# Editing a minibinder against a DUF4224 protein

The target was a DUF4224 domain-containing protein from Alcaligenaceae, possibly just one domain of it. Its site combined a helical patch with a neighboring loop rich in charged residues.

Target sequence: MPETSILLKRPELEELTGTKQPLRMAAWLERRHWVYEPPERRGEIPKVSRQHFEDRMSGKSTTPRRSGPRVDFFLTS

Starting minibinder, 85 residues: LSIETLLRMARRAYAEAKDFVDLAGDELSDDEAIVVASRLLIEHAERYLRNPDGKDARDELEFIRELAEQLDELREKVRRRRAAQ

Folding the sequences together gives this model.
């Protein structure tokens, strides 16, 4: 049974960014204002959600973190 | 090399590359990678120094070493490119 990753896989990031080096992948994403999480350990690639990738490629993408709820919103009861 | 030495190197590399990236705007992919590598090295080196005996310290050192190696390679590449101009 095939499983669809919630994060882009390495070959997908390589195709998107044009590089195999994780630090260059991250630089490519950052310059183009993609939402990503940087590598946290040796050998990790940047983390880009599949949903964000699909949104950007369709032209519907927004920057969720800038329009998302703030921490004080989550603290209200 | 000590963590403090690597931290000083990364802060210097970050400052130098960031200035170029902010001024140039476009075709500086190696300098952009230096900015990312330096920022990560600084973050993880500072994290290690705050808790060098923590359960994640070994993984932090491994990542710090990888970042330092890649940062050295990028800086050498930029140095060669500028010398050829």
């Amino acid at each position: 049974m095939p499983e669809t990753s919630i994060l882009l896989k390495r070959p997908e990031l390589e195709e998107l960014t044009g590089t195999k080096q994780p630090l260059r992948m991250a630089a490519w994403l950052e310059r183009r204002h993609w939402v990503y999480e940087p590598p946290e350990r040796r050998g990790e690639i940047p983390k880009v959600s599949r949903q964000h990738f699909e949104d950007r490629m369709s032209g519907k993408s927004t920057t969720p973190r800038r329009s998302g709820p703030r921490v004080d919103f989550f603290l209200t009861s | 090399l000590s963590i403090e030495t690597l931290l000083r190197m990364a802060r210097r590399a970050y400052a130098e590359a960031k200035d170029f990236v902010d001024l140039a705007g476009d075709e500086l992919s190696d300098d952009e990678a230096i900015v990312v590598a330096s920022r990560l090295l600084i973050e993880h080196a500072e994290r290690y120094l705050r808790n060098p005996d923590g359960k994640d310290a070994r993984d932090e050192l491994e990542f710090i070493r990888e970042l330092a190696e890649q940062l050295d390679e990028l800086r050498e590449k930029v140095r060669r490119r500028r010398a050829a101009q």

The target's helical patch included Leu23, Arg24, Ala27, Glu30 and Arg31, while its loop presented Pro38 through Gly43. The binder met both mainly through helices 2 and 3. Every binding verdict here came from a prediction, and the structures too were computed rather than measured.

## Trial 1: Leu74Phe

The predicted effect of Leu74Phe was favorable for binding. On binder helix 3, Leu74 had only grazed target Arg24, whereas phenylalanine rested against both Leu23 and Arg24. The larger ring probably reached more nonpolar surface, which arginine's long stem can also supply. Binder Asp26 lost its salt bridge to target Arg31, but this variant became the working design.

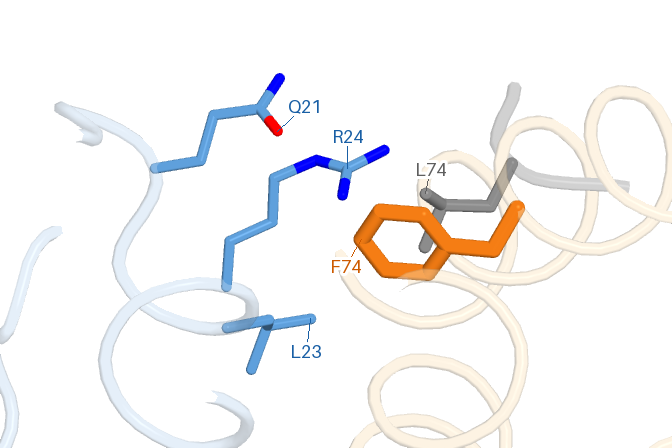
Leu74Phe, with the old side chain gray, the new one orange, and target Gln21, Leu23 and Arg24 blue. These views use one predicted model apiece and draw its polar contacts as dashes; some don't hold up in repeat predictions, and the text doesn't count them.

## Trial 2: Glu66Leu

The Glu66Leu variant's modelled grip was no tighter or looser than before. Either side chain on helix 3 lay against target Arg42, and binder Asp59 gained packing with target Arg41. The charge at position 66 seemed dispensable, but the edit was not kept.

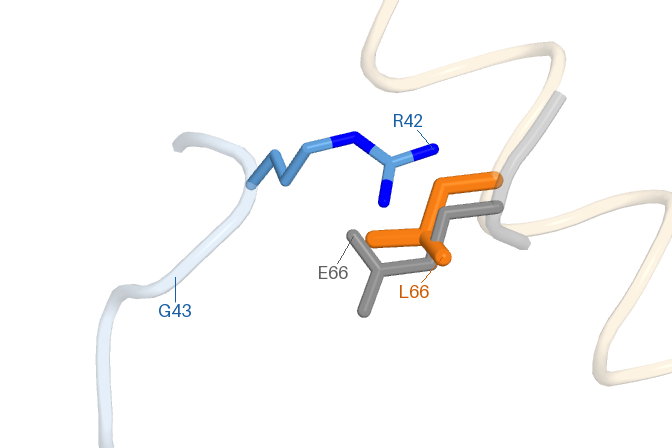
Glu66Leu beside target Arg42 and Gly43.

## Trial 3: Glu27Gln

Predicted binding after Glu27Gln was on par with that of the working design. This binder loop residue only brushed target Arg31 as either acid or amide, so its charge probably contributed little. Glu27 stayed.

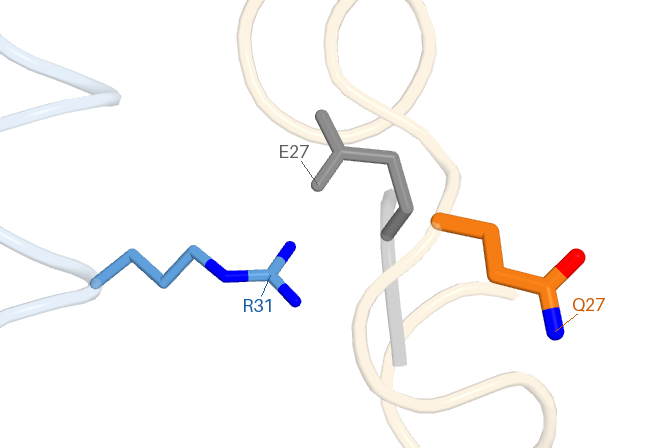
Glu27Gln with target Arg31.

## Trial 4: Phe74Gly

Versus the working design, Phe74Gly was predicted to be the weaker binder. The ring's contacts with target Leu23 and Arg24 vanished, and glycine made no lasting ones. Glycine also tends to destabilize helices, which may have added to the cost. Phe74 was retained.

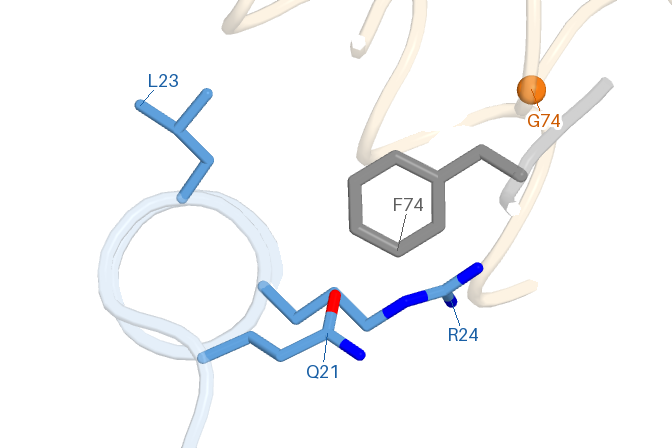
Phe74Gly near target Gln21, Leu23 and Arg24.

## Trial 5: Ala37Val

The short version for Ala37Val: worse predicted binding. On helix 2, valine pressed against target Leu23, which alanine had hardly reached, but binder Phe74 lost its own contact there. The branched side chain may have crowded out a better partner. Binder Asp26 regained its bridge to target Arg31 and binder Val36 met target Glu30, yet the edit was dropped.

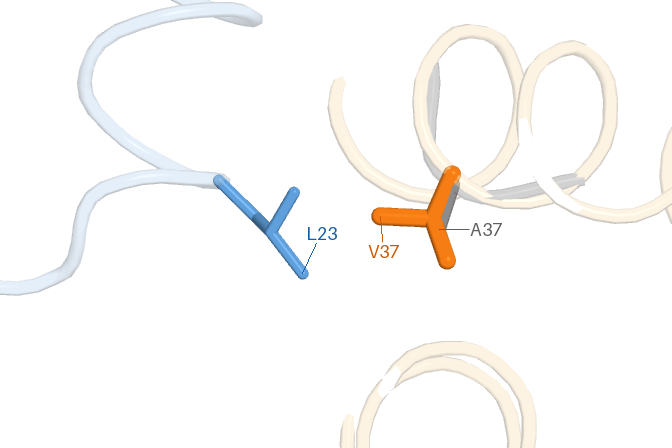
Ala37Val at target Leu23, with the old binder laid onto the new pose.

## Trial 6: Glu32Lys and Phe63Glu

Together, Glu32Lys and Phe63Glu had a strongly unfavorable predicted effect. On helix 2, Glu32 had formed a salt bridge with target Arg31, while Phe63 on helix 3 had covered target Pro39 through Arg42. The variant could not be placed reliably and was discarded. Charge repulsion and loss of the ring were both plausible causes, which this pair could not separate.

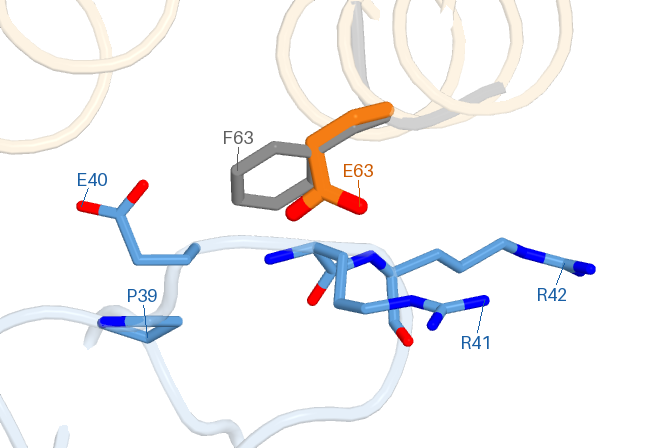
Phe63Glu near target Pro39 through Arg42, with the variant laid onto the earlier pose.

## Trial 7: Phe63Leu

The Phe63Leu variant's predicted grip was far looser than before. No trustworthy pose emerged once the ring against the target loop was gone. Leucine is also hydrophobic, so the loop apparently needed something more, perhaps a broad, flat face. Phe63 stayed.

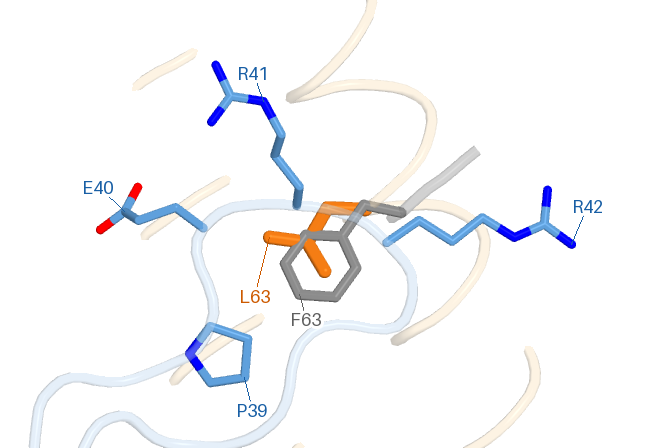
Phe63Leu with target Pro39, Glu40, Arg41 and Arg42.

## Trial 8: Phe63Glu

Computed binding after Phe63Glu alone was far worse than that of the working design, and the pose was again uncertain. Despite target Arg41 and Arg42 nearby, an acid did not substitute for the ring, and it was rejected. This edit sufficed to explain trial 6, leaving the effect of Glu32Lys unknown.

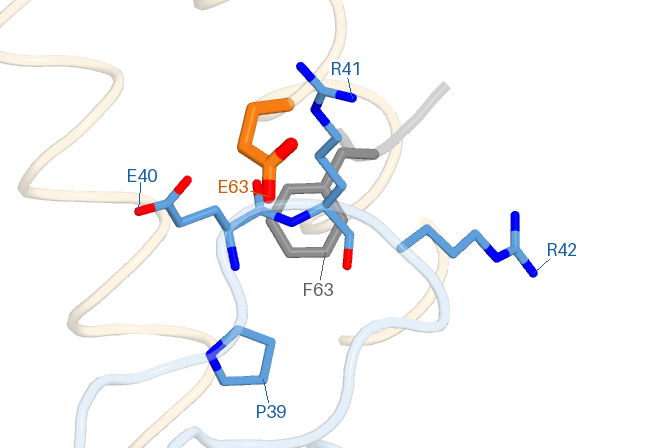
Phe63Glu beside target Pro39 through Arg42.

## Trial 9: Glu43Tyr

Against the working design, Glu43Tyr was expected to be the weaker binder. Glu43 on helix 2 had sat near the like-charged target Glu40, while tyrosine merely skimmed target Phe73. Removing an apparent repulsion would normally help, so the contacts did not explain the loss. The edit was set aside.

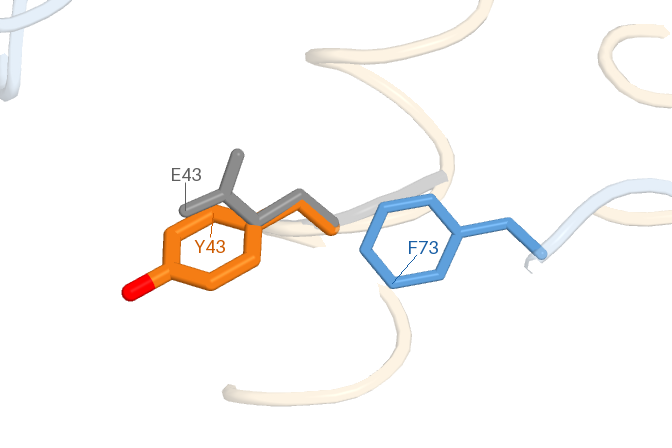
Glu43Tyr and target Phe73, with the old binder laid onto the new pose.

## Trial 10: Val36Trp

In short, Val36Trp gave far worse predicted binding. Valine on helix 2 had fitted against target Ala26 and Ala27, whose small side chains let helices approach closely. Tryptophan was probably too bulky, though there was no dependable pose to confirm it. Val36 remained.

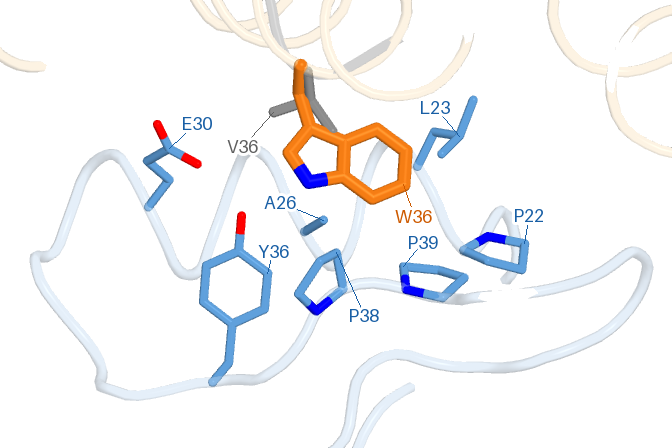
Val36Trp laid onto the earlier pose, among target residues including Leu23, Ala26, Glu30 and Tyr36.

## Trial 11: Arg47Leu and Phe74Tyr

The computed effect of Arg47Leu with Phe74Tyr was unfavorable for binding. On helix 2, leucine gave up Arg47's salt bridge to target Glu40 and found no stable partner. Tyr74 preserved the packing against target Leu23 and Arg24 and added a hydrogen bond to Gln21. Either the lost bridge or the cost of burying a hydroxyl could have been responsible, and neither edit was kept.

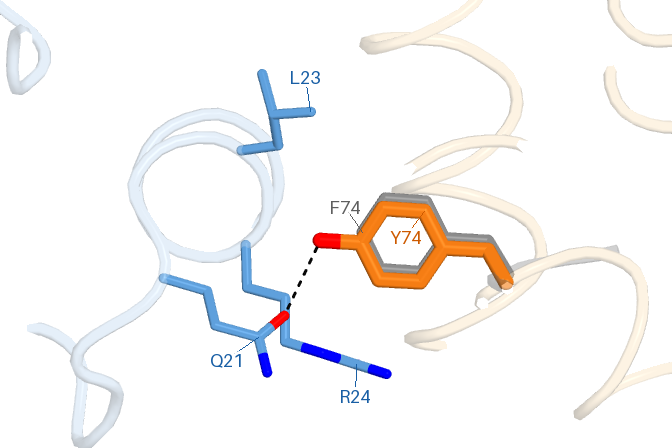
Phe74Tyr with target Gln21, Leu23 and Arg24.

## Trial 12: Ser29Asp and Arg47His

With Ser29Asp and Arg47His, the modelled grip was about as tight as before. On helix 2, Ser29 had grazed target Arg24, whereas aspartate formed a salt bridge with target Arg32. His47 lost the bridge to target Glu40. Binder Glu32 also traded its bridge to target Arg31 for contacts with Ala27 and the like-charged Glu30. Gains and losses may have cancelled, and the working design stood.

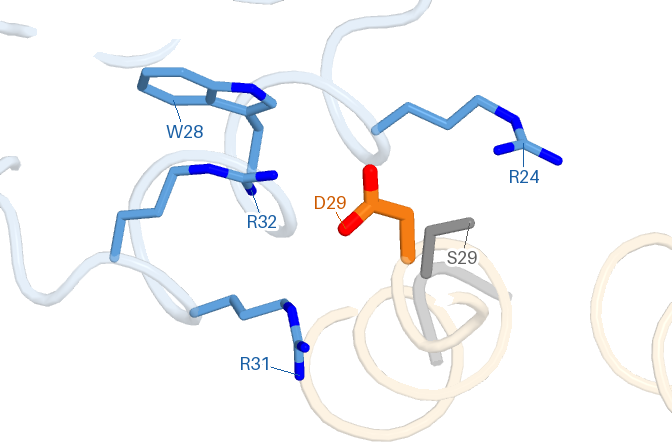
Ser29Asp among target Arg24, Trp28, Arg31 and Arg32.

## Trial 13: Ala33Thr

Predicted binding after Ala33Thr was better than that of the working design. Alanine on helix 2 had scarcely met target Ala27, while threonine nestled against Leu23 and Arg24. Its modest extra bulk probably filled space on the patch that binder Phe74 also used. The edit was carried forward.

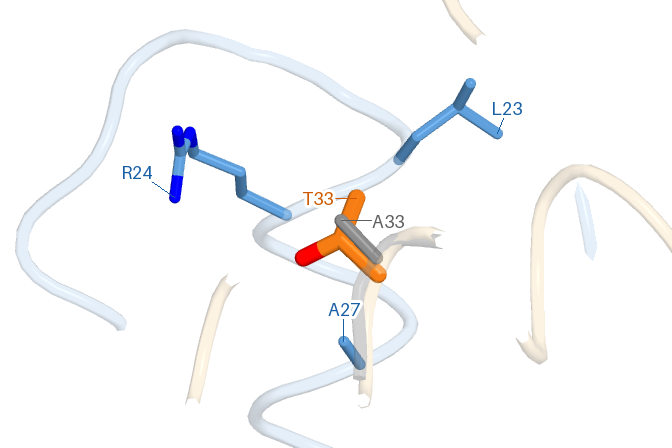
Ala33Thr near target Leu23, Arg24 and Ala27, with the old binder laid onto the new pose.

## Trial 14: Lys77Thr

Versus the working design, Lys77Thr was predicted to be a much weaker binder. Lys77 on helix 3 had been close to target Arg24, another positive charge, yet replacing it left no reliable pose. That contact offered no explanation, although threonine's poorer fit in helices may have mattered. Lys77 stayed.

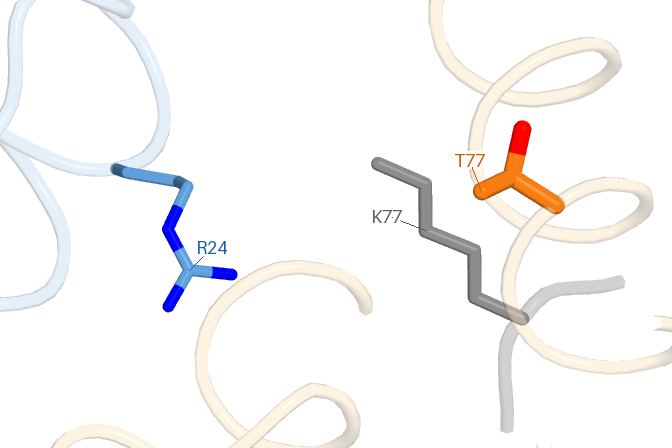
Lys77Thr beside target Arg24.

## Trial 15: Glu32Met and Glu62Asp

The short version for Glu32Met with Glu62Asp: better predicted binding. Glu32 had leaned on target Arg31 and paired with its charge, while methionine spread across Ala27, Glu30 and Arg31. A flexible, neutral chain plausibly suited this surface of mixed charges. Position 62 on helix 3 only brushed target Arg42 before and after. Neither edit was tested alone, and both were carried forward.

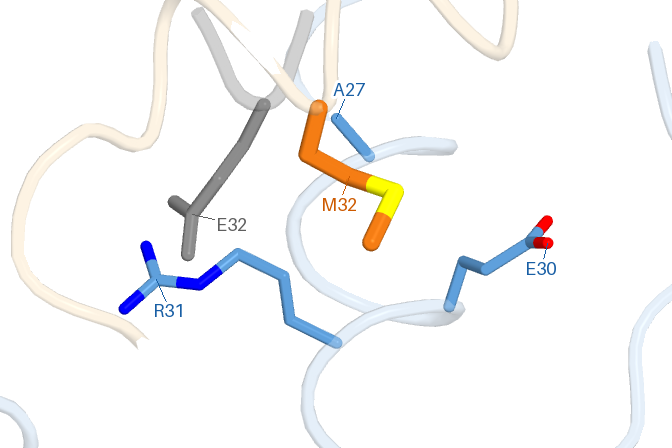
Glu32Met with target Ala27, Glu30 and Arg31.

## Trial 16: Phe63Tyr

The predicted effect of Phe63Tyr was neutral for binding. Tyrosine kept the ring's contacts with target Pro39 through Arg42 and hydrogen-bonded to the Pro39 backbone, while binder Glu66 gained a salt bridge to target Arg42. The ring seemed to matter more than these polar additions, and Phe63 was retained.

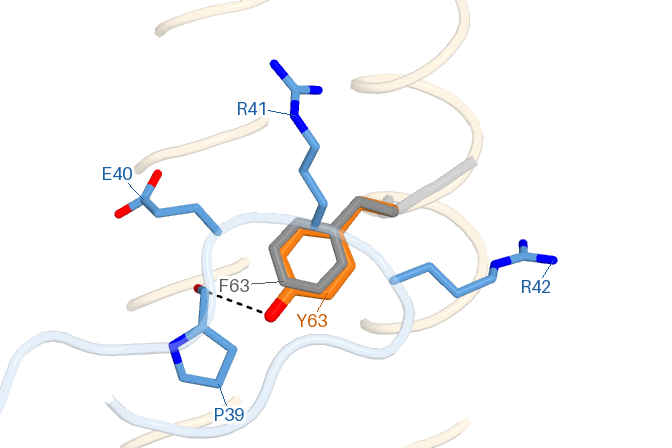
Phe63Tyr against target Pro39 through Arg42.

## Trial 17: Lys18Met and Ser29Glu

With Lys18Met and Ser29Glu, the computed grip was essentially unchanged. Position 18 on helix 1 made no persistent target contact in either form, and position 29 swapped a glancing touch on target Arg31 for one on Ala27. Both were probably too peripheral to matter, and neither edit was adopted.

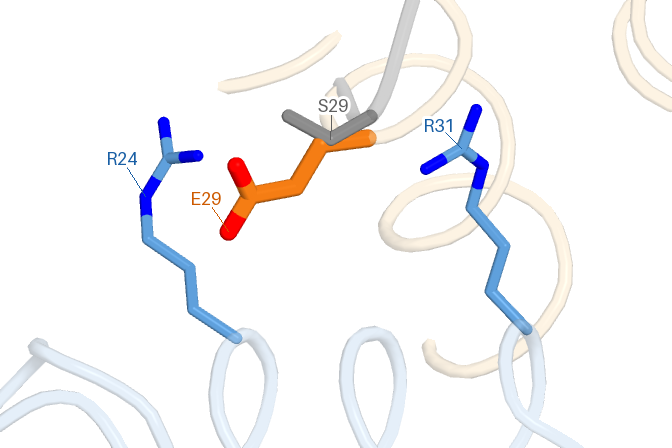
Ser29Glu near target Arg24 and Arg31.

## The final design: Glu32Met, Ala33Thr, Glu62Asp and Leu74Phe

The best design carried these four edits. It had a confidently modelled interface and was predicted to bind far better than the start.

Final sequence: LSIETLLRMARRAYAEAKDFVDLAGDELSDDMTIVVASRLLIEHAERYLRNPDGKDARDELDFIRELAEQLDEFREKVRRRRAAQ

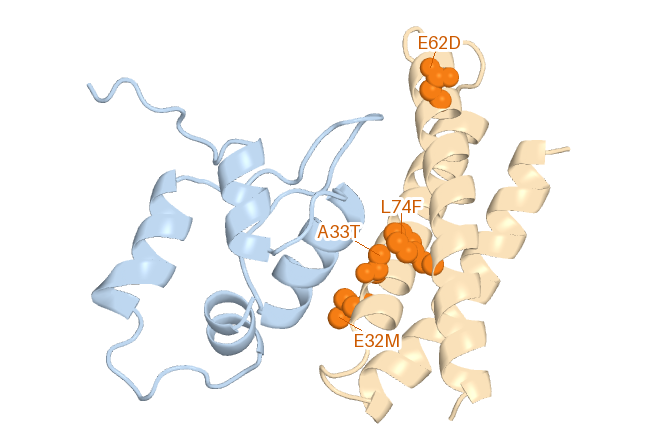
The final complex, with the target pale blue, the binder pale orange, and side chains that differ from the start as orange spheres.

## What this target wants

Against the target's Pro39 to Arg42 loop, the predictions favored an aromatic ring at binder position 63. Phenylalanine and tyrosine served about equally, while leucine and glutamate were very costly.

On the target's helical patch, they favored side chains sized to the space: binder Phe74 and Thr33 over target Leu23 and Arg24, with compact residues at 36 and 37. Binder Met32, introduced alongside Asp62, extended the packing across target Ala27, Glu30 and Arg31.

Around this core, binder Asp26, Asp30, Arg39, Arg47 and Asp59 formed salt bridges with target Arg31, Arg24, Glu30, Glu40 and Arg41 respectively, though none was edited alone. The predictions argued against stripping the ring from 63 or 74, adding bulk at 36 or 37, and assuming that like charges needed fixing, since the replacements tried for binder Glu43 and Lys77 both weakened predicted binding.